Shaping a minibinder against a Rieske domain-containing protein

This site on a Rieske domain-containing protein from Porphyromonas mixes greasy side chains with charged groups and exposed backbone, much of it in loops. The chemical problem is how to cover such a surface, since burying hydrocarbon is favorable but stripping water from polar groups has a cost.

The target sequence is: MRRWVSLFVLLFALFSCGEQGVELEVEHPLRRLPIALRVSLDHEGRVLLEPYSYMLYERPLYHGERLGYMGVVVVHGVGEQYAAYDLACPYCWPTEAAVVPSLNSAKGVVIAECAECHTVYDLALGLAHPVAGPGSYPLLEYRAYRRGSQLWIE

The starting design, a two-helix binder of 64 residues, is: SLDEKLEFYEKILEFLIKILKKIRRAIKKKPTKKYLEAFEKVYKIAYKIHLEFMELYEIRKALA

This is the structural model for those sequences.
């Protein structure tokens, strides 16, 4: 109990953000494309029921599938949070460089690394935030939501 | 117990991820250095907690 009090104090201090200003922010290098992907969690997507798992969708397999710029990684993150990201590295864009997802305990549980620029993106916390290398933009995110035994990525 | 620690860590991580998403939305609307710095500070805390969680998670998984 007492060991966690200092953690709670840190959490409350985080709510003090609020100052406004307009100085930075460059639009994400990739414009969102239409995407259409459905995953059956009972069948081909069963691995995604395991927390911190991922699946790669690099080529359309069914009529009507659209996979963005360079394909999609679907991740089961913390708790019941599913997320989907384009594999195109934002730092390298418009040079087409796909990130490679993997399990890597030294850099996080589920990461994606660009082989060209070596930016590492953390997929586990559901934000695809760059944690190493030169990149400053997260991976392009698609909406992922569960409908019964299906996961819909749009 | 190990299970209680894992549940506590998971709840904290879910809370921190909600905060990070809120800060990210604020940055998209009005990007400021203060919001960017706040995001990075919270993210570093969440990342450290996540690594600790995963060590315990892997231990429980190996015992199951």
């Amino acid at each position: 109990m007492r060991r966690w009090v200092s953690l709670f104090v840190l959490l409350f201090a985080l709510f003090s953000c609020g100052e406004q200003g307009v100085e930075l922010e460059v639009e994400h290098p990739l414009r969102r494309l239409p995407i259409a992907l459905r995953v059956s969690l009972d069948h081909e997507g069963r691995v995604l029921l395991e927390p911190y798992s991922y699946m790669l969708y690099e080529r359309p397999l069914y009529h009507g599938e659209r996979l963005g710029y360079m394909g999609v990684v679907v991740v089961h993150g913390v708790g019941e949070q599913y997320a989907a990201y384009d594999l195109a590295c934002p730092y390298c864009w418009p040079t087409e460089a796909a990130v490679v997802p993997s399990l890597n305990s030294a850099k996080g549980v589920v990461i994606a690394e660009c082989a060209e620029c070596h930016t590492v993106y953390d997929l586990a916390l559901g934000l695809a935030h760059p944690v190493a290398g030169p990149g400053s933009y997260p991976l392009l995110e698609y909406r992922a939501y569960r409908r019964g035994s299906q996961l819909w990525i749009e | 117990s190990l299970d209680e620690k894992l549940e506590f860590y998971e709840k904290i991580l879910e809370f921190l991820i909600k905060i990070l998403k809120k800060i990210r939305r604020a940055i998209k609307k009005k990007p400021t250095k203060k919001y960017l710095e706040a995001f990075e500070k919270v993210y570093k805390i969440a990342y450290k907690i996540h690594l600790e969680f995963m060590e315990l998670y892997e231990i429980r998984k190996a015992l199951a």

All structures and changes in binding described here are predictions, not measurements. Each mutant is made from the best design so far and compared with it, and its mutations carry forward only if the modelled interface improves.

Q: What happens on changing the binder's leucine 51 to isoleucine, in helix 2?

A: The modelled interface is essentially unchanged. Leucine grazes target Ser105 and Gly108, while isoleucine rests against neighboring Lys107. Moving the side chain's branch point seems to trade one modest contact for another.

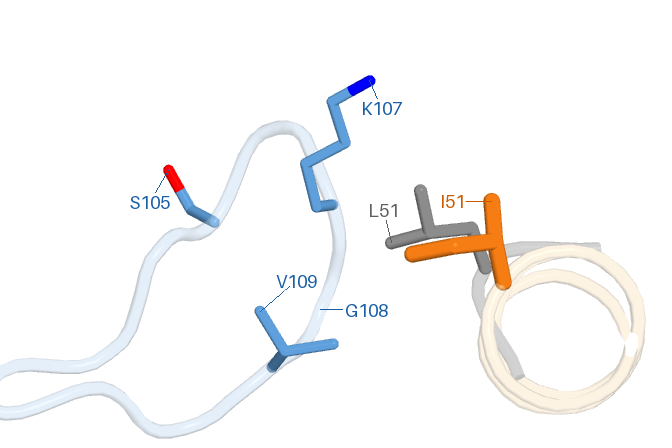
Leucine 51 to isoleucine near target Ser105, Lys107 and Gly108, with the old side chain gray, the new one orange and target residues blue. Here and below, any dashes link polar atoms that lie close in one sampled model; the text goes by what most predictions agree on, which may be fewer bonds.

Q: What about tyrosine 43 to isoleucine, also in helix 2?

A: The modelled interface holds steady. Tyrosine hydrogen-bonds to target Asp122 and lies against Leu125, Leu127, His129 and Val131, of which isoleucine reaches only His129. The contacts do not explain why so much can be given up.

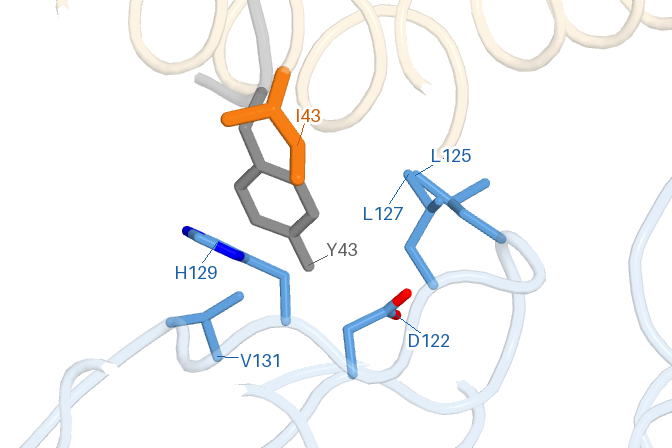
Tyrosine 43 to isoleucine, with target Asp122, Leu125, Leu127, His129 and Val131.

Q: How does the design fare with glutamate 14 to isoleucine and leucine 20 to alanine, both in helix 1?

A: The modelled interface improves, and both mutations carry forward. Glutamate only skims target Val78, Gly79 and Gln81, whereas isoleucine settles against Gly79. Alanine gives up most of leucine's contact with target Leu127. A nonpolar side chain may cover the glycine more cheaply than a charged one, but neither mutation is tested alone.

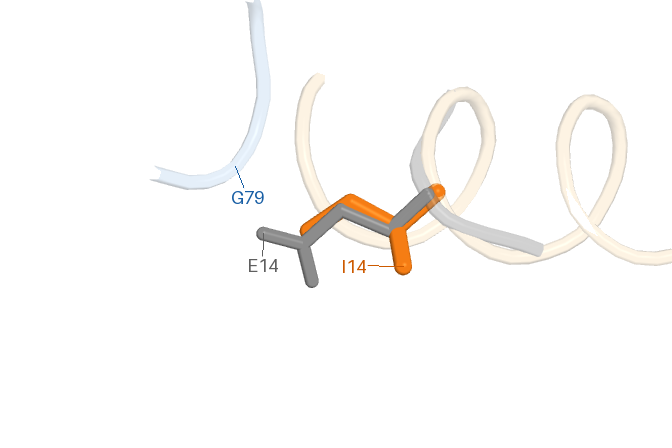
Glutamate 14 to isoleucine beside target Gly79, with the old binder laid onto the new pose.

Q: What follows from glutamate 10 to tyrosine in helix 1, with glutamate 40 to lysine in helix 2?

A: The modelled interface deteriorates. Tyrosine meets target Val78, which glutamate only brushes, but lysine loses the hydrogen bond to target His129. The binder also moves, taking its Ile14 off target Gly79. Either the added bulk or the charge reversal could be responsible.

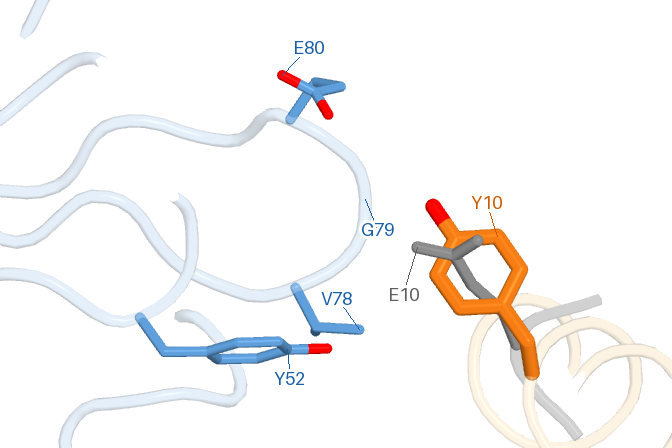
Glutamate 10 to tyrosine, with target Tyr52, Val78 and Gly79.

Q: What is the effect of lysine 33 to glutamate and lysine 34 to threonine, early in helix 2?

A: They leave the modelled interface about level. Neither lysine has a lasting partner on the target, nor does the threonine. Binder Glu33 gains a hydrogen bond with target Val22, but it runs between backbones and says little about side-chain preference.

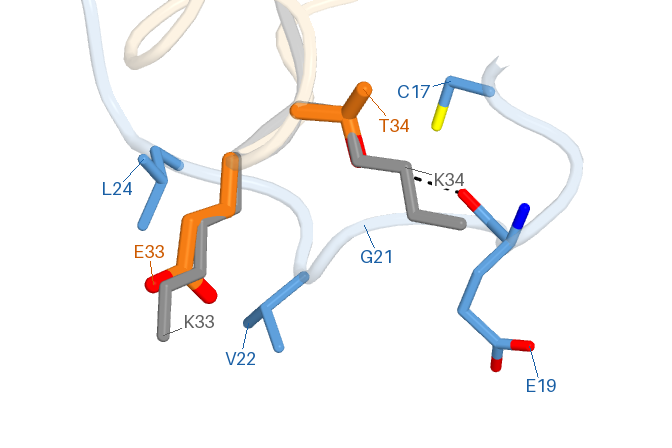
Lysine 33 to glutamate and lysine 34 to threonine near target Glu19, Gly21 and Val22, with the old binder laid onto the new pose.

Q: How about lysine 21 to methionine in helix 1, with phenylalanine 39 to methionine in helix 2?

A: The modelled interface deteriorates sharply. Both methionines still touch target Leu127, but the lysine's hydrogen bond to target Gln81 and the phenylalanine's contact with target His129 disappear. A flexible chain may be a poor substitute for a flat ring beside histidine, though the two effects cannot be separated.

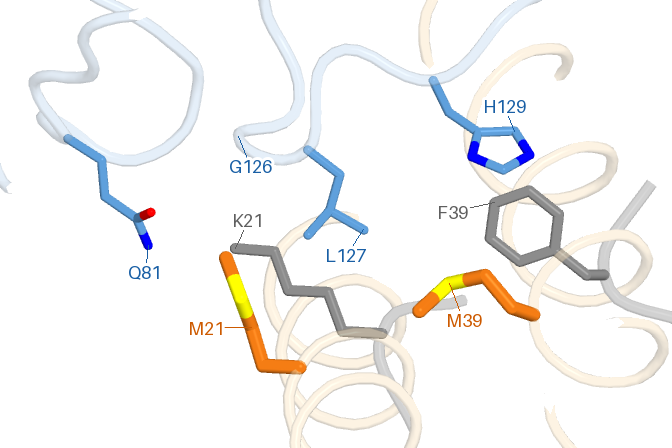
Lysine 21 to methionine and phenylalanine 39 to methionine, with target Gln81, Leu127 and His129.

Q: What does a charge reversal in helix 1, arginine 24 to glutamate, do?

A: It makes little difference to the modelled interface. Arginine hydrogen-bonds to the backbone of target Leu127 and leans on that residue and Pro138, while glutamate hardly reaches Leu127. As the binder resettles, its Tyr47 meets target Leu125 and its Met54 meets target Val109, which may compensate.

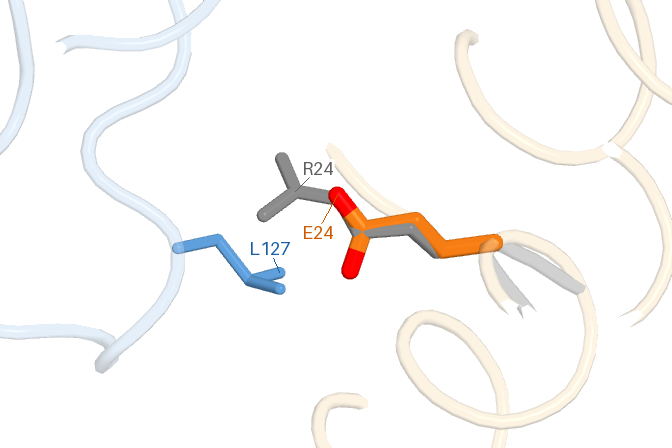
Arginine 24 to glutamate beside target Leu127, with the old binder laid onto the new pose.

Q: What comes of glutamate 40 to aspartate and isoleucine 45 to leucine, in helix 2?

A: The modelled interface is no better or worse. The shorter acid keeps the hydrogen bond to target His129, and leucine finds target Leu10 where isoleucine has no regular partner. The binder's position changes and its Ile14 leaves target Gly79, so gains and losses may cancel.

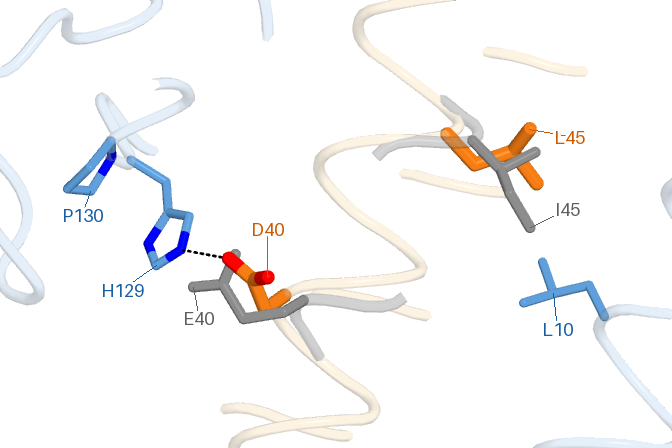
Glutamate 40 to aspartate and isoleucine 45 to leucine near target Leu10 and His129, with the old binder laid onto the new pose.

Q: What happens with tyrosine 43 to aspartate, in helix 2?

A: Here the modelled interface deteriorates severely. Of tyrosine's partners only target His129 remains, and the displaced binder loses the salt bridge from its Lys61 to target Glu50. Isoleucine, in the starting design, gives up the same tyrosine contacts harmlessly, so the likely problem is a negative charge among hydrophobic residues and near target Asp122.

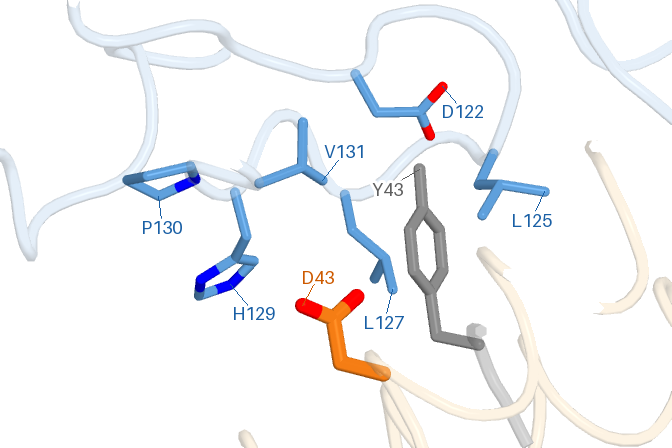
Tyrosine 43 to aspartate, with target Asp122, Leu125, Leu127, His129 and Val131.

Q: How does isoleucine 17 to tyrosine in helix 1 fare alongside phenylalanine 39 to histidine in helix 2?

A: The modelled interface deteriorates greatly, and the mutant cannot be placed reliably, so its contacts are unknown. Beforehand, isoleucine nestles against target Val78 and Leu125, and phenylalanine against target Leu127 and His129. Tyrosine may be too large, or histidine too polar.

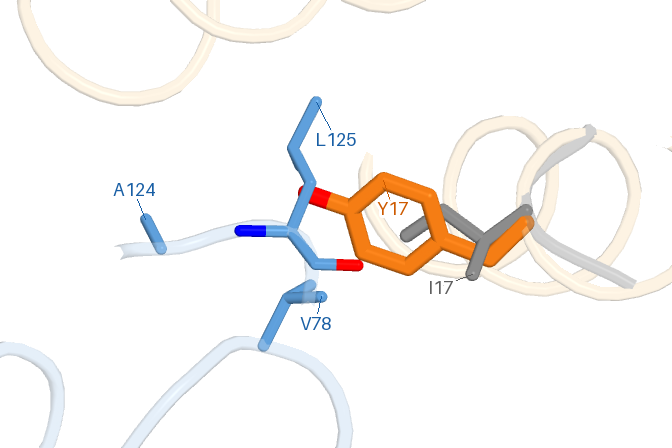
Isoleucine 17 to tyrosine near target Val78, Ala124 and Leu125, with the mutant laid onto the earlier design's pose.

Q: What about glutamate 40 to histidine and tyrosine 57 to arginine, in helix 2?

A: The modelled interface stays much the same. Histidine drops the hydrogen bond to target His129, suggesting that this bond is dispensable here. Arginine, like tyrosine, lies along target Tyr52, and it replaces the hydrogen bond to target Glu50 with a salt bridge.

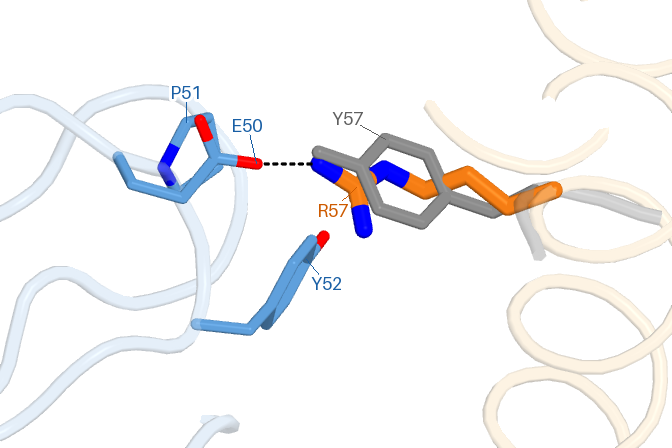
Tyrosine 57 to arginine near target Glu50 and Tyr52, with the old binder laid onto the new pose.

Q: What results from lysine 21 to arginine in helix 1 and leucine 36 to lysine in helix 2?

A: There is no clear change in the modelled interface. Arginine stays against target Leu127, exchanging lysine's bond to Gln81 for one to the Gly126 backbone and a salt bridge with Glu141. Binder Lys36 pairs with target Glu25, where leucine only grazes Glu23. The binder shifts, and its new salt bridges may barely repay the cost of displacing water.

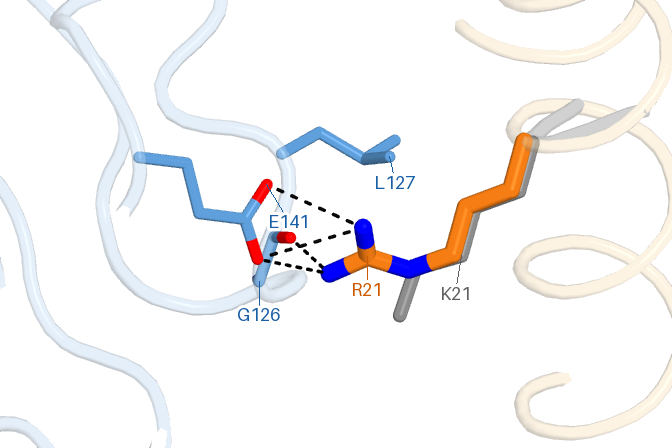
Lysine 21 to arginine near target Gly126, Leu127 and Glu141, with the old binder laid onto the new pose.

Q: What do arginine 24 to glycine in helix 1 and lysine 61 to asparagine in helix 2 do together?

A: The modelled interface deteriorates markedly. Neither new residue engages the target, so arginine's hold on target Leu127 and Pro138 goes, along with lysine's salt bridge to target Glu50. Since glutamate is tolerated at position 24, the likelier causes are glycine loosening the helix, the missing salt bridge, or both.

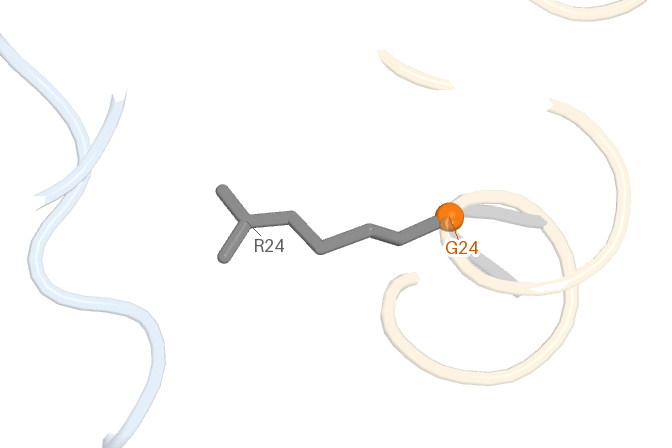
Arginine 24 to glycine, with the old binder laid onto the new pose and no target residue near enough to draw.

Q: How about proline 31 to asparagine in the binder's loop, with tyrosine 35 to alanine in helix 2?

A: The modelled interface remains comparable. Proline just brushes target Leu24, whereas asparagine hydrogen-bonds to its backbone and also touches Val26. Position 35 has no lasting contact either way. Losses elsewhere, including the bond from binder Tyr57 to target Glu50, may offset the gain.

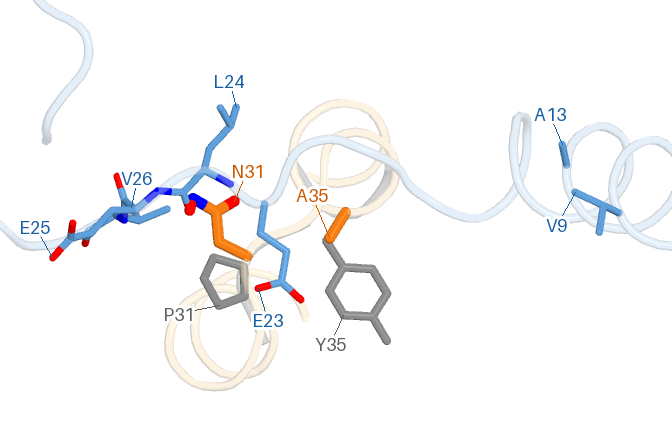
Proline 31 to asparagine and tyrosine 35 to alanine, with target Glu23, Leu24, Glu25 and Val26.

Q: What follows from lysine 33 to asparagine and tyrosine 57 to leucine, at opposite ends of helix 2?

A: With this pair the modelled interface deteriorates. Position 33 is free of the target before and after. Leucine cannot make tyrosine's hydrogen bond to target Glu50 and scarcely reaches Tyr52, and the binder moves. Position 57 is thus the likelier cause, especially as the tolerated arginine keeps both partners.

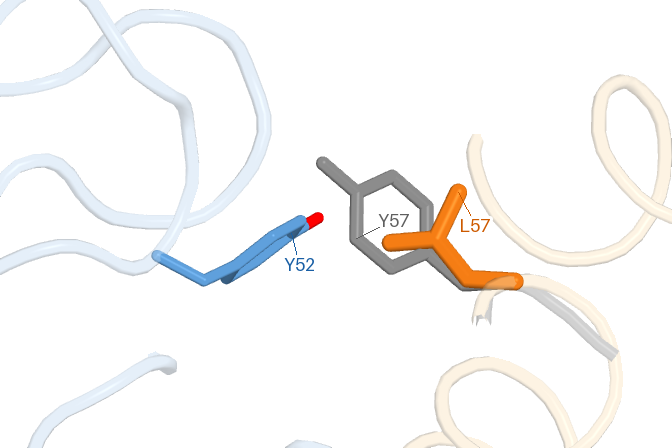
Tyrosine 57 to leucine beside target Tyr52, with the old binder laid onto the new pose.

Q: What is the effect of histidine 50 to leucine, in helix 2?

A: The modelled interface improves, and the mutation is kept. Leucine retains histidine's contacts with target Ala124 and Leu125 while giving up Tyr52, and binder Met54 gains target Val109. A pure hydrocarbon probably suits this nonpolar patch better than a ring whose nitrogens need partners.

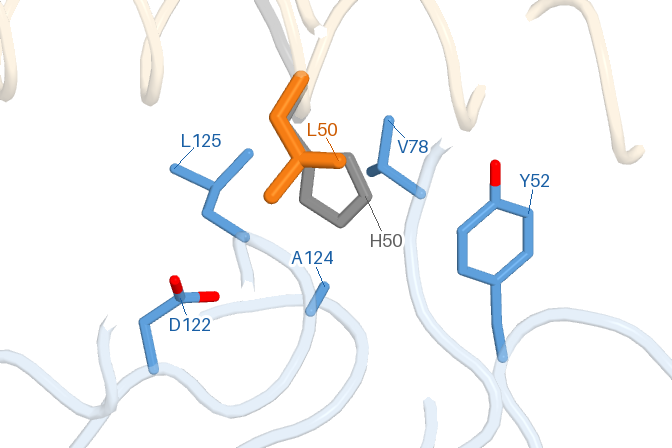
Histidine 50 to leucine, with target Tyr52, Ala124 and Leu125.

Q: What comes of alanine 26 to lysine in helix 1, with tyrosine 43 to phenylalanine in helix 2?

A: The modelled interface improves, and both are kept. Position 26 makes no lasting contact in either form. Phenylalanine loses the hydrogen bond to target Asp122 but touches it, along with Leu125, Leu127, His129 and Val131. The binder repositions, bringing its Phe8 against target Trp4. The hydroxyl may cost more to bury than its bond repays, although lysine could also contribute.

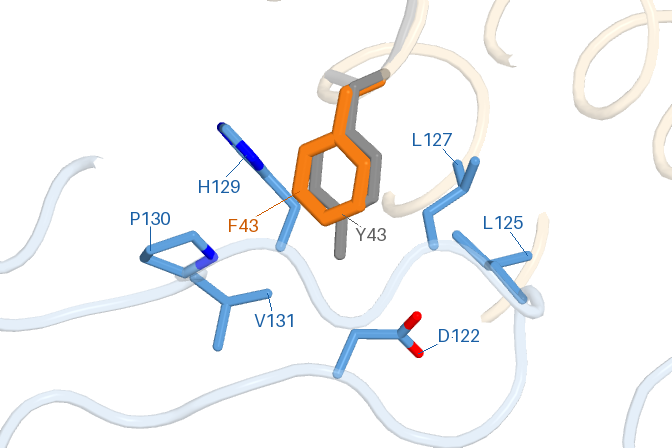
Tyrosine 43 to phenylalanine near target Asp122, Leu125, Leu127, His129 and Val131, with the old binder laid onto the new pose.

This mutant is the best design overall, with a confidently modelled interface that improves greatly on the start. It carries glutamate 14 to isoleucine, leucine 20 to alanine, alanine 26 to lysine, tyrosine 43 to phenylalanine and histidine 50 to leucine.

Its sequence is: SLDEKLEFYEKILIFLIKIAKKIRRKIKKKPTKKYLEAFEKVFKIAYKILLEFMELYEIRKALA

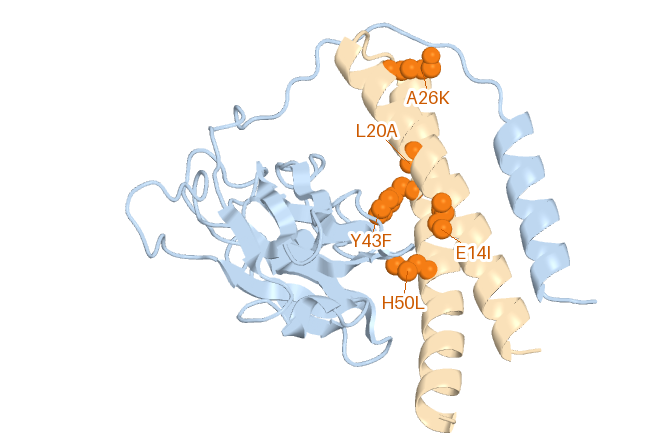
The final complex, with the target pale blue, the binder pale orange and side chains that differ from the start as orange spheres.

The predictions favor a nonpolar center over the target stretch from Asp122 to Val131, with phenylalanine at binder position 43 and leucine at 50. Alongside, they favor binder Ile14 against target Gly79, together with a small Ala20. Binder Ile17, against target Val78 and Leu125, and binder Phe39, against target His129, appear worth keeping, though the evidence comes from paired mutations.

Around this center, the predictions favor long side chains with polar tips: tyrosine or arginine at binder position 57 by target Tyr52 and Glu50, lysine at 61 opposite that same glutamate, and lysine or arginine at 21 over target Leu127. Extra polar contacts near the binder's loop bring no clear predicted gain.

The clearest thing to avoid is a negative charge at binder position 43. Paired mutations also caution against a bulky ring at 17, methionine or histidine at 39, glycine at 24, leucine at 57, and tyrosine at 10 combined with lysine at 40.